# Tuning a nanobody against a carbohydrate-binding protein

The starting design is a 124-residue nanobody that sits against strands and loops of a carbohydrate-binding protein from Bacteroidota. The target sequence may cover just one domain.

Target: MSGVQTENCSEGGLNVGWIDAGDWMAYNSINFPASGTYRIEYRVASISGATLSSDLNSGSIQLGQVTIPATGGWQNWTTVSQTVTINAGTYNFGIYAVTGGWNINWFKIYQ

Starting nanobody: QVQLVESGGGLVQPGGSLRLSCAASGFTVSDYAMAWFRQAPGKEREGVSWLLFGGYPPTYVDSVKDRFTISRHNANNTVYLQMNMLKPEDTAIYYCAALSRPILFRSGRGYQYWGQGTQVTVSS

Predicted structure:
């Protein structure tokens, strides 16, 4: 990981534990400067595995689901990702708990 | 000191309306995630409506969608819940909750501050 990667990503320091189904984390004013393909990474932990989904503008634009594997511990972090096509713009970005039983440390968005 | 005070509850007939108020002191409501929860007799507390910080649209549990409207009035530091087309199953103690993080928790776990509640009774 070089400083170039950190310059190309939007990082949200969530540090949220014991996420239950239906919990929703939201961020204002996330800018996607160009239309095209983006990769979104999530740093997560789950003893038994879980599913998250992400969205723009409070669910108006669904970005899809991402599987969180069983990592065997609440602090056994792994990185999961999704690849999405997004039109240029500034959006509210949401991370939604399809199922509970996970922790999230951060997310990053790459072009 | 942070305080949340609910008011506006009461007895109403089915089909009627009530407006609940949650007056906040010790913080600015536009800077906090605000929510309404309710607890019917013998049931677990459940979320009703949520407001994240400014710029996000309100959300609702499906059973109250299109009947309840949550709003924020910054000048008097108050959050409202307008309840229309009330049904007997809406009978509950309604609680206002607040959190300084931009997170909607569907359950009551994670909210920092709670009011004492206001009773809503819907019966003929």

Every structure and outcome here is computed, and none has been tested experimentally. Numbering is sequential along each chain, with no antibody scheme.

The binder's CDR3 runs alongside a target strand, with P102 and L104 making backbone hydrogen bonds to target A26 and W24. Binder I103 rests on target V16 and M25, while CDR2 covers the area around target N28. Each round applies substitutions to the template, the best design so far.

## Round 1: F105S

Binder F105, in CDR3, lies against target V16 and D23. Would a colleague be right that F105S binds more poorly than the template?

Prediction: Yes, binding weakens.

The variant has no reliable pose. Serine is probably too short to replace the ring's contacts or reach new partners.

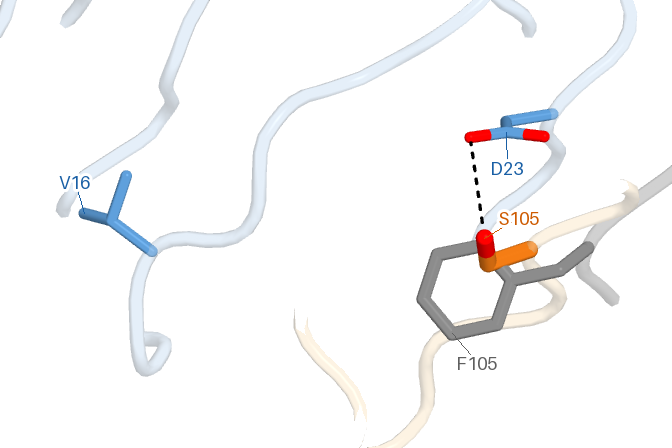
F105S beside target V16 and D23, with the old side chain gray, the new one orange and target residues blue. In every panel, a dashed line is a polar contact in that particular model; the text counts only contacts that most of the models share.

## Round 2: R109P

Binder R109, in CDR3, forms a salt bridge with target D20. Is binding lost with R109P?

Prediction: Yes, it declines.

No dependable placement emerges. Proline removes the positive charge and constrains the backbone, and either could hurt.

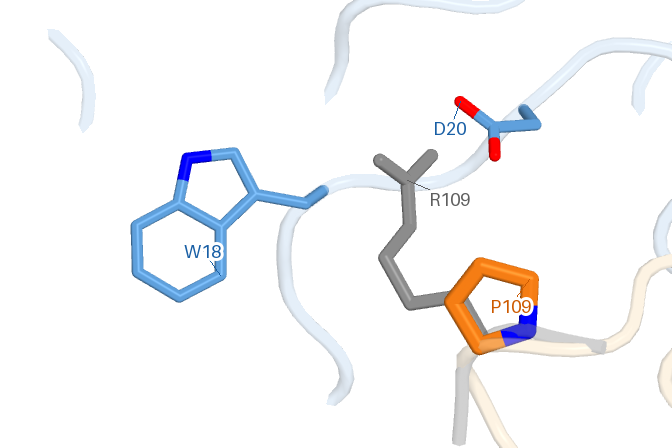
R109P overlaid on the template's pose, near target W18 and D20.

## Round 3: L52Q/R106G

Binder L52, in CDR2, only grazes target A26. Binder R106, in CDR3, leans on target G22 and hydrogen-bonds through its backbone to D23. Could L52Q/R106G cost the binder some grip?

Prediction: Yes, the grip loosens.

The pose becomes uncertain. Glycine may slacken CDR3, and glutamine makes a greasy position polar, but their effects cannot be separated.

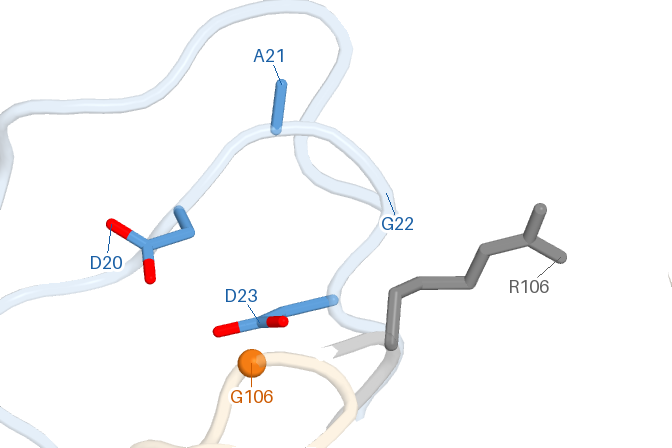
R106G overlaid on the template's pose, with target D20 through D23.

## Round 4: Y56G/P57L

In CDR2, binder Y56 spreads over target A26, N28 and N92, and binder P57 meets target S58. If the Y56G/P57L variant were made, would it lose grip?

Prediction: Yes, it would hold less well.

It finds no convincing position. Losing both a broad ring and a rigid proline plausibly undermines CDR2, though neither is tested alone.

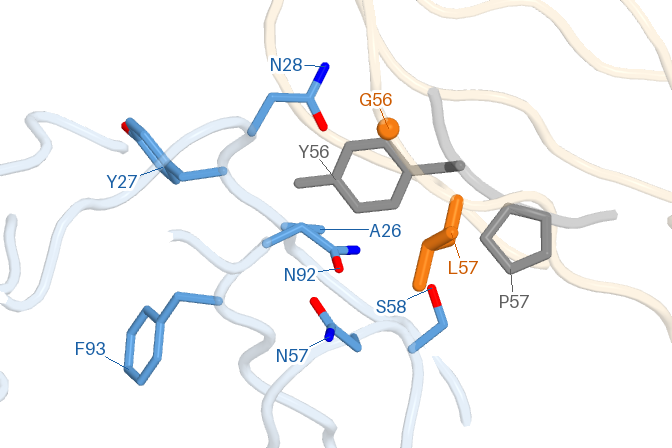
Y56G/P57L with nearby target residues, including A26, N28, S58 and N92.

## Round 5: L52N

Binder L52 makes only glancing contact with target A26. Is L52N expected to increase affinity?

Prediction: No, a decrease is expected.

There is no trustworthy pose, which so faint a contact hardly explains. Leucine may help support the binder's own loops.

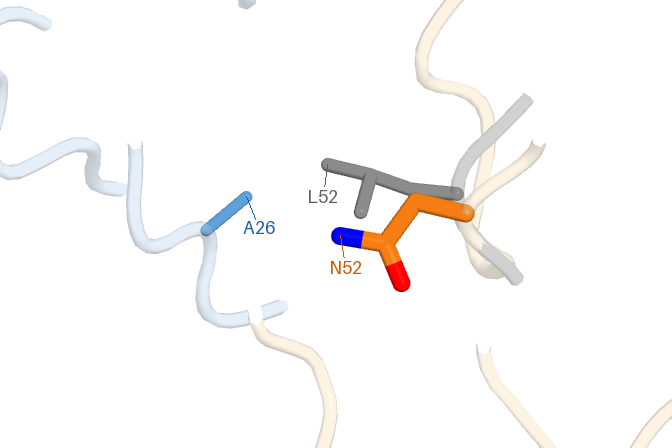
L52N next to target A26.

## Round 6: P102G

Binder P102 pairs its backbone with that of target A26. Is it fair to suspect that P102G binds more poorly?

Prediction: Yes, binding is weaker.

The binder cannot be placed with confidence. Glycine can make the same hydrogen bond, but its flexibility may leave the loop less ready to do so.

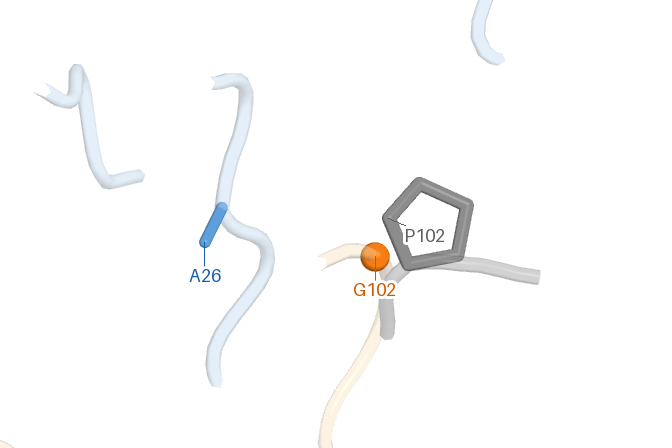
P102G next to target A26.

## Round 7: P102T/F105M

Binder P102 hydrogen-bonds to the backbone of target A26, and binder F105 covers target V16 and D23. Does binding suffer with P102T/F105M?

Prediction: Yes, it falls.

The arrangement is again uncertain. Threonine branches close to the backbone and methionine lacks a flat ring, so either might be responsible.

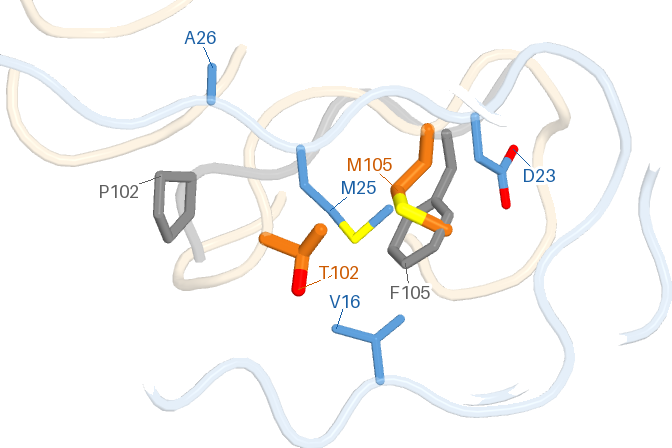
P102T/F105M overlaid on the template's pose, with target V16, D23, M25 and A26.

## Round 8: R101W

Binder R101, in CDR3, hydrogen-bonds to the backbone of target L14. Could R101W weaken the binder's hold?

Prediction: Yes, the hold weakens.

No credible pose results. The lost hydrogen bond need not be the cause, since the bulky tryptophan may simply fit badly.

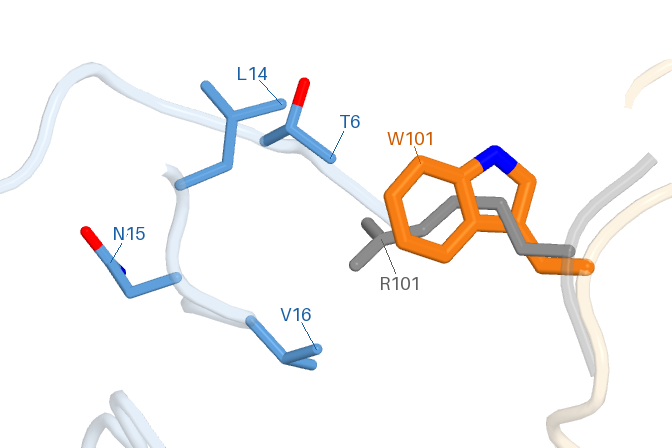
R101W among target T6, L14, N15 and V16.

## Round 9: R101L/P102N

Binder R101 and P102 hydrogen-bond to the target's backbone at L14 and A26, respectively. Would an R101L/P102N variant lose grip?

Prediction: No, its grip would tighten greatly.

Binder N102 keeps the backbone bond to target A26, while L101 merely brushes target V16. Elsewhere, binder L52 settles against target W24 and binder S107 hydrogen-bonds to target D20. Binder F53, P57 and L104 stop packing against target N28, S58 and W24, respectively.

These scattered shifts suggest that the loops reseat, perhaps because replacing proline frees the backbone. Neither substitution can take the credit alone. The pair becomes the template.

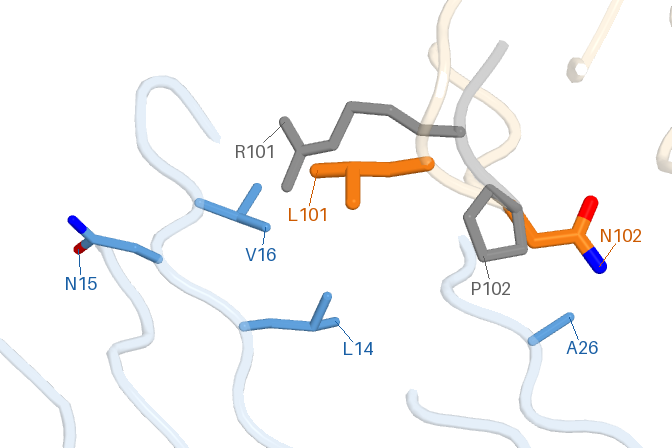
R101L/P102N with target L14, N15, V16 and A26.

## Round 10: L104F

Binder L104 shares a backbone hydrogen bond with target W24. Should we expect L104F to raise affinity?

Prediction: No, a large drop is expected.

The variant lacks a reliable pose. A rigid phenyl ring may crowd the target's tryptophan and push the paired backbones apart.

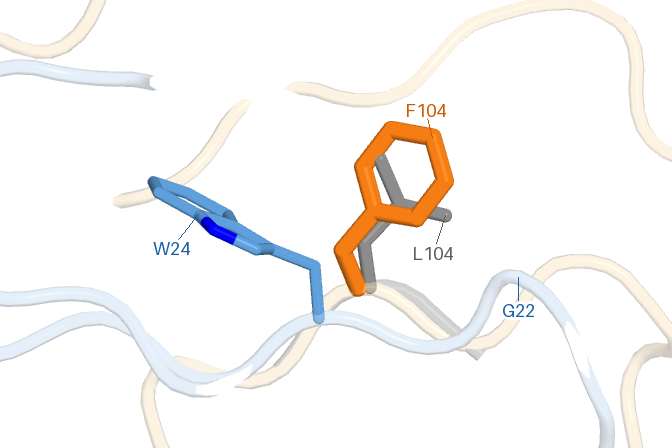
L104F beside target G22 and W24.

## Round 11: S107R

Binder S107, in CDR3, hydrogen-bonds to target D20. Would a colleague be right that S107R binds more poorly than the template?

Prediction: No, it binds more strongly.

Binder R107 lies against target D20 in place of the hydrogen bond. No salt bridge appears for it, but extra contact surface and positive charge near an acid may both help. S107R joins the template.

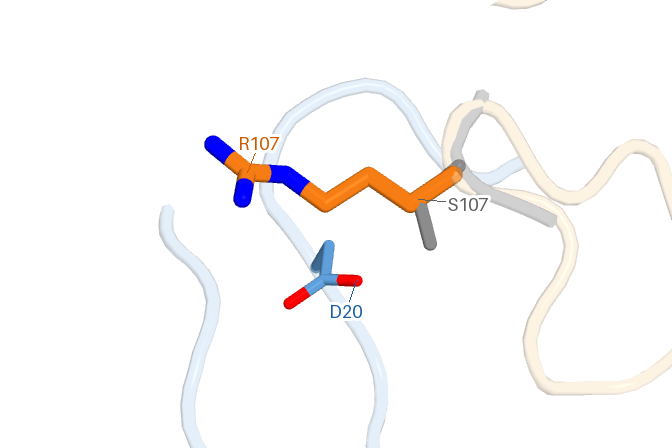
S107R beside target D20.

## Round 12: F105R

In the current template, binder F105 rests on target V16. Is binding lost with F105R?

Prediction: No, it improves.

Binder R105 forms a salt bridge with target D23 and hydrogen-bonds to the backbone of G17 and W18. Binder R106 also gains a hydrogen bond to the backbone of target G22. Arginine seems to combine the reach that serine lacked with a charged tip suited to this acidic patch. F105R is carried forward.

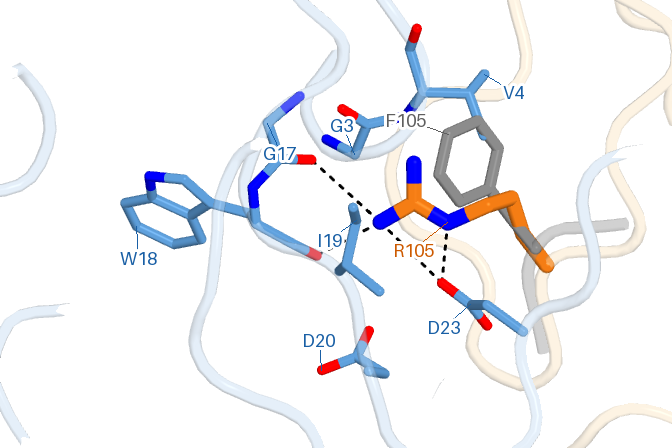
F105R with surrounding target residues, including G17, W18, D20 and D23.

## Round 13: N102F

Binder N102 holds the backbone bond to target A26. Could N102F cost the binder some grip?

Prediction: Yes, the grip loosens sharply.

No dependable pose remains. A large hydrophobic ring may be hard to accommodate where the chains run so close together.

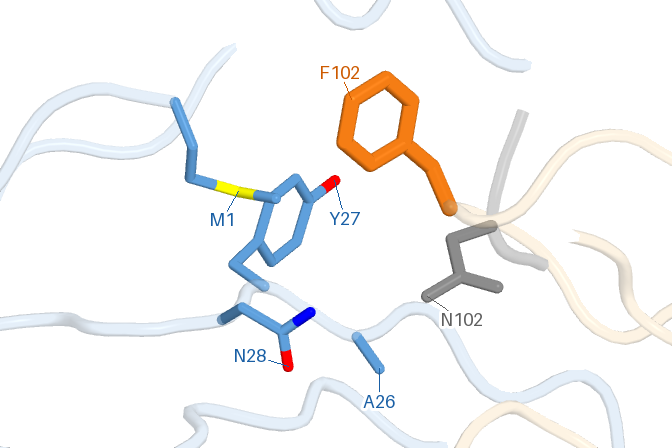
N102F with target M1, A26, Y27 and N28.

## Round 14: Y56K/L101R

Binder Y56 now contacts target W24, A26, N28 and N92, and hydrogen-bonds to N28. Binder L101 has no consistent target partner. If Y56K/L101R were made, would it lose grip?

Prediction: Yes, it would lose a great deal.

The placement becomes unreliable. Lysine is probably a poor stand-in for tyrosine's flat surface, but restoring arginine at 101 could also contribute.

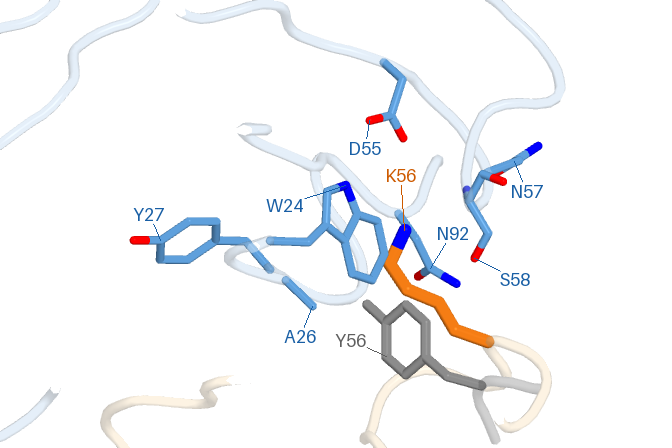
Y56K overlaid on the template's pose, near target residues including W24, A26 and N92.

## Round 15: L52H/R109I

Binder L52 sits against target W24. Binder R109 rests on target W18, hydrogen-bonds to its backbone and forms a salt bridge with D20. Is L52H/R109I expected to increase affinity?

Prediction: No, a steep decrease is expected.

Binder H52 touches target W24 and A26 and hydrogen-bonds to the W24 backbone, while binder Y56 gains contact with target S58. Binder I109 still touches target W18 but loses arginine's polar bonds. That loss may outweigh the gains, consistent with R109P, although histidine could share the blame.

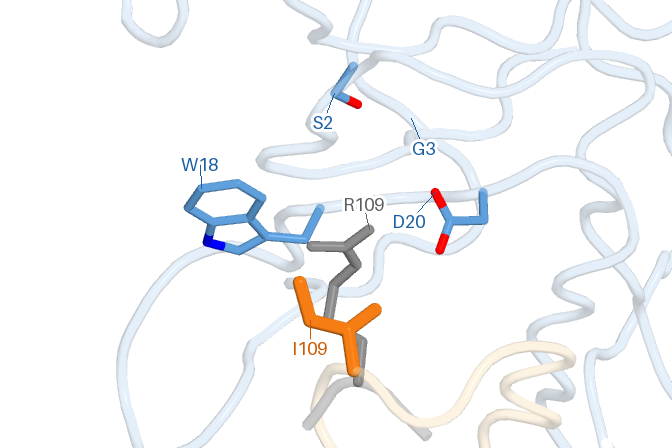
R109I with target S2, G3, W18 and D20.

## Round 16: N102V

Binder N102 is still paired with the backbone of target A26. Is it true that N102V binds more poorly than the template?

Prediction: Yes, far more poorly.

The variant has no convincing pose. Valine's branched, nonpolar side chain may disturb the local fit, though the backbone contact alone does not explain the preference for asparagine.

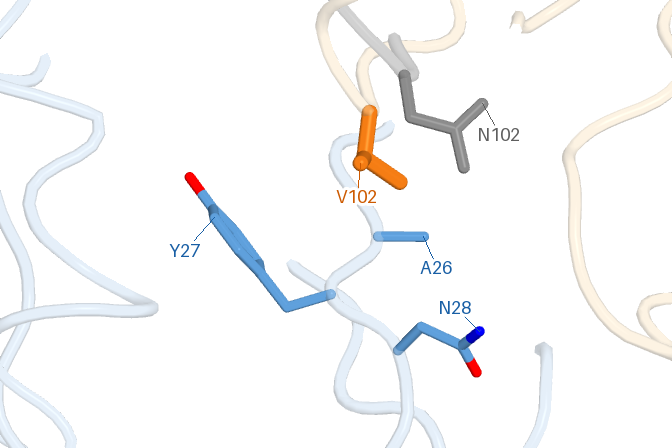
N102V with target A26, Y27 and N28.

## What this target wants

The best design comes from round 12 and carries R101L/P102N/F105R/S107R. It is predicted to bind far better than the starting design, with moderate confidence in the modelled interface.

Final nanobody: QVQLVESGGGLVQPGGSLRLSCAASGFTVSDYAMAWFRQAPGKEREGVSWLLFGGYPPTYVDSVKDRFTISRHNANNTVYLQMNMLKPEDTAIYYCAALSLNILRRRGRGYQYWGQGTQVTVSS

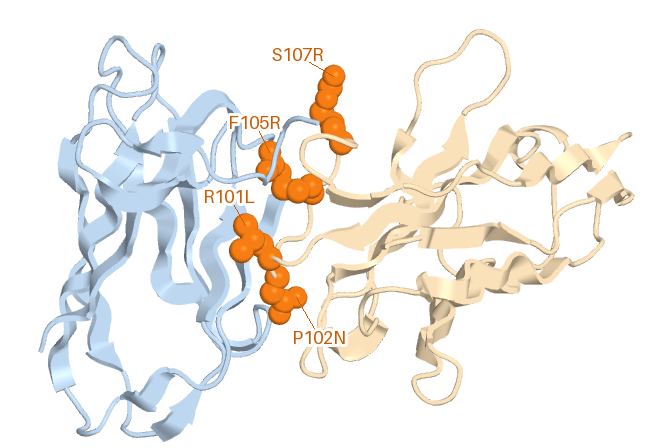
The final complex, with the target pale blue, the binder pale orange and side chains that differ from the start as orange spheres.

The predictions favor a CDR3 that pairs with the target's strand, with binder N102 and L104 bonded to the backbone at A26 and W24, and binder I103 against target V16 and M25. Asparagine at 102 is favored alongside leucine at 101, a pair introduced only together.

They also favor arginines facing the acidic patch. Binder R105 and R109 form salt bridges with target D23 and D20 and bond to nearby backbone, while binder R106 and R107 lie against target G22 and D20. In CDR2, the preferred design keeps a hydrophobic L52 on target W24 and an aromatic Y56 across target W24, A26, N28 and N92.

On the binder, the predictions argue against tryptophan at 101, glycine, valine or phenylalanine at 102, phenylalanine at 104, serine at 105, proline at 109 and asparagine at 52. Other replacements of L52, Y56, P57, R106 and R109 fare worse too, but only as parts of pairs, so those warnings are less certain.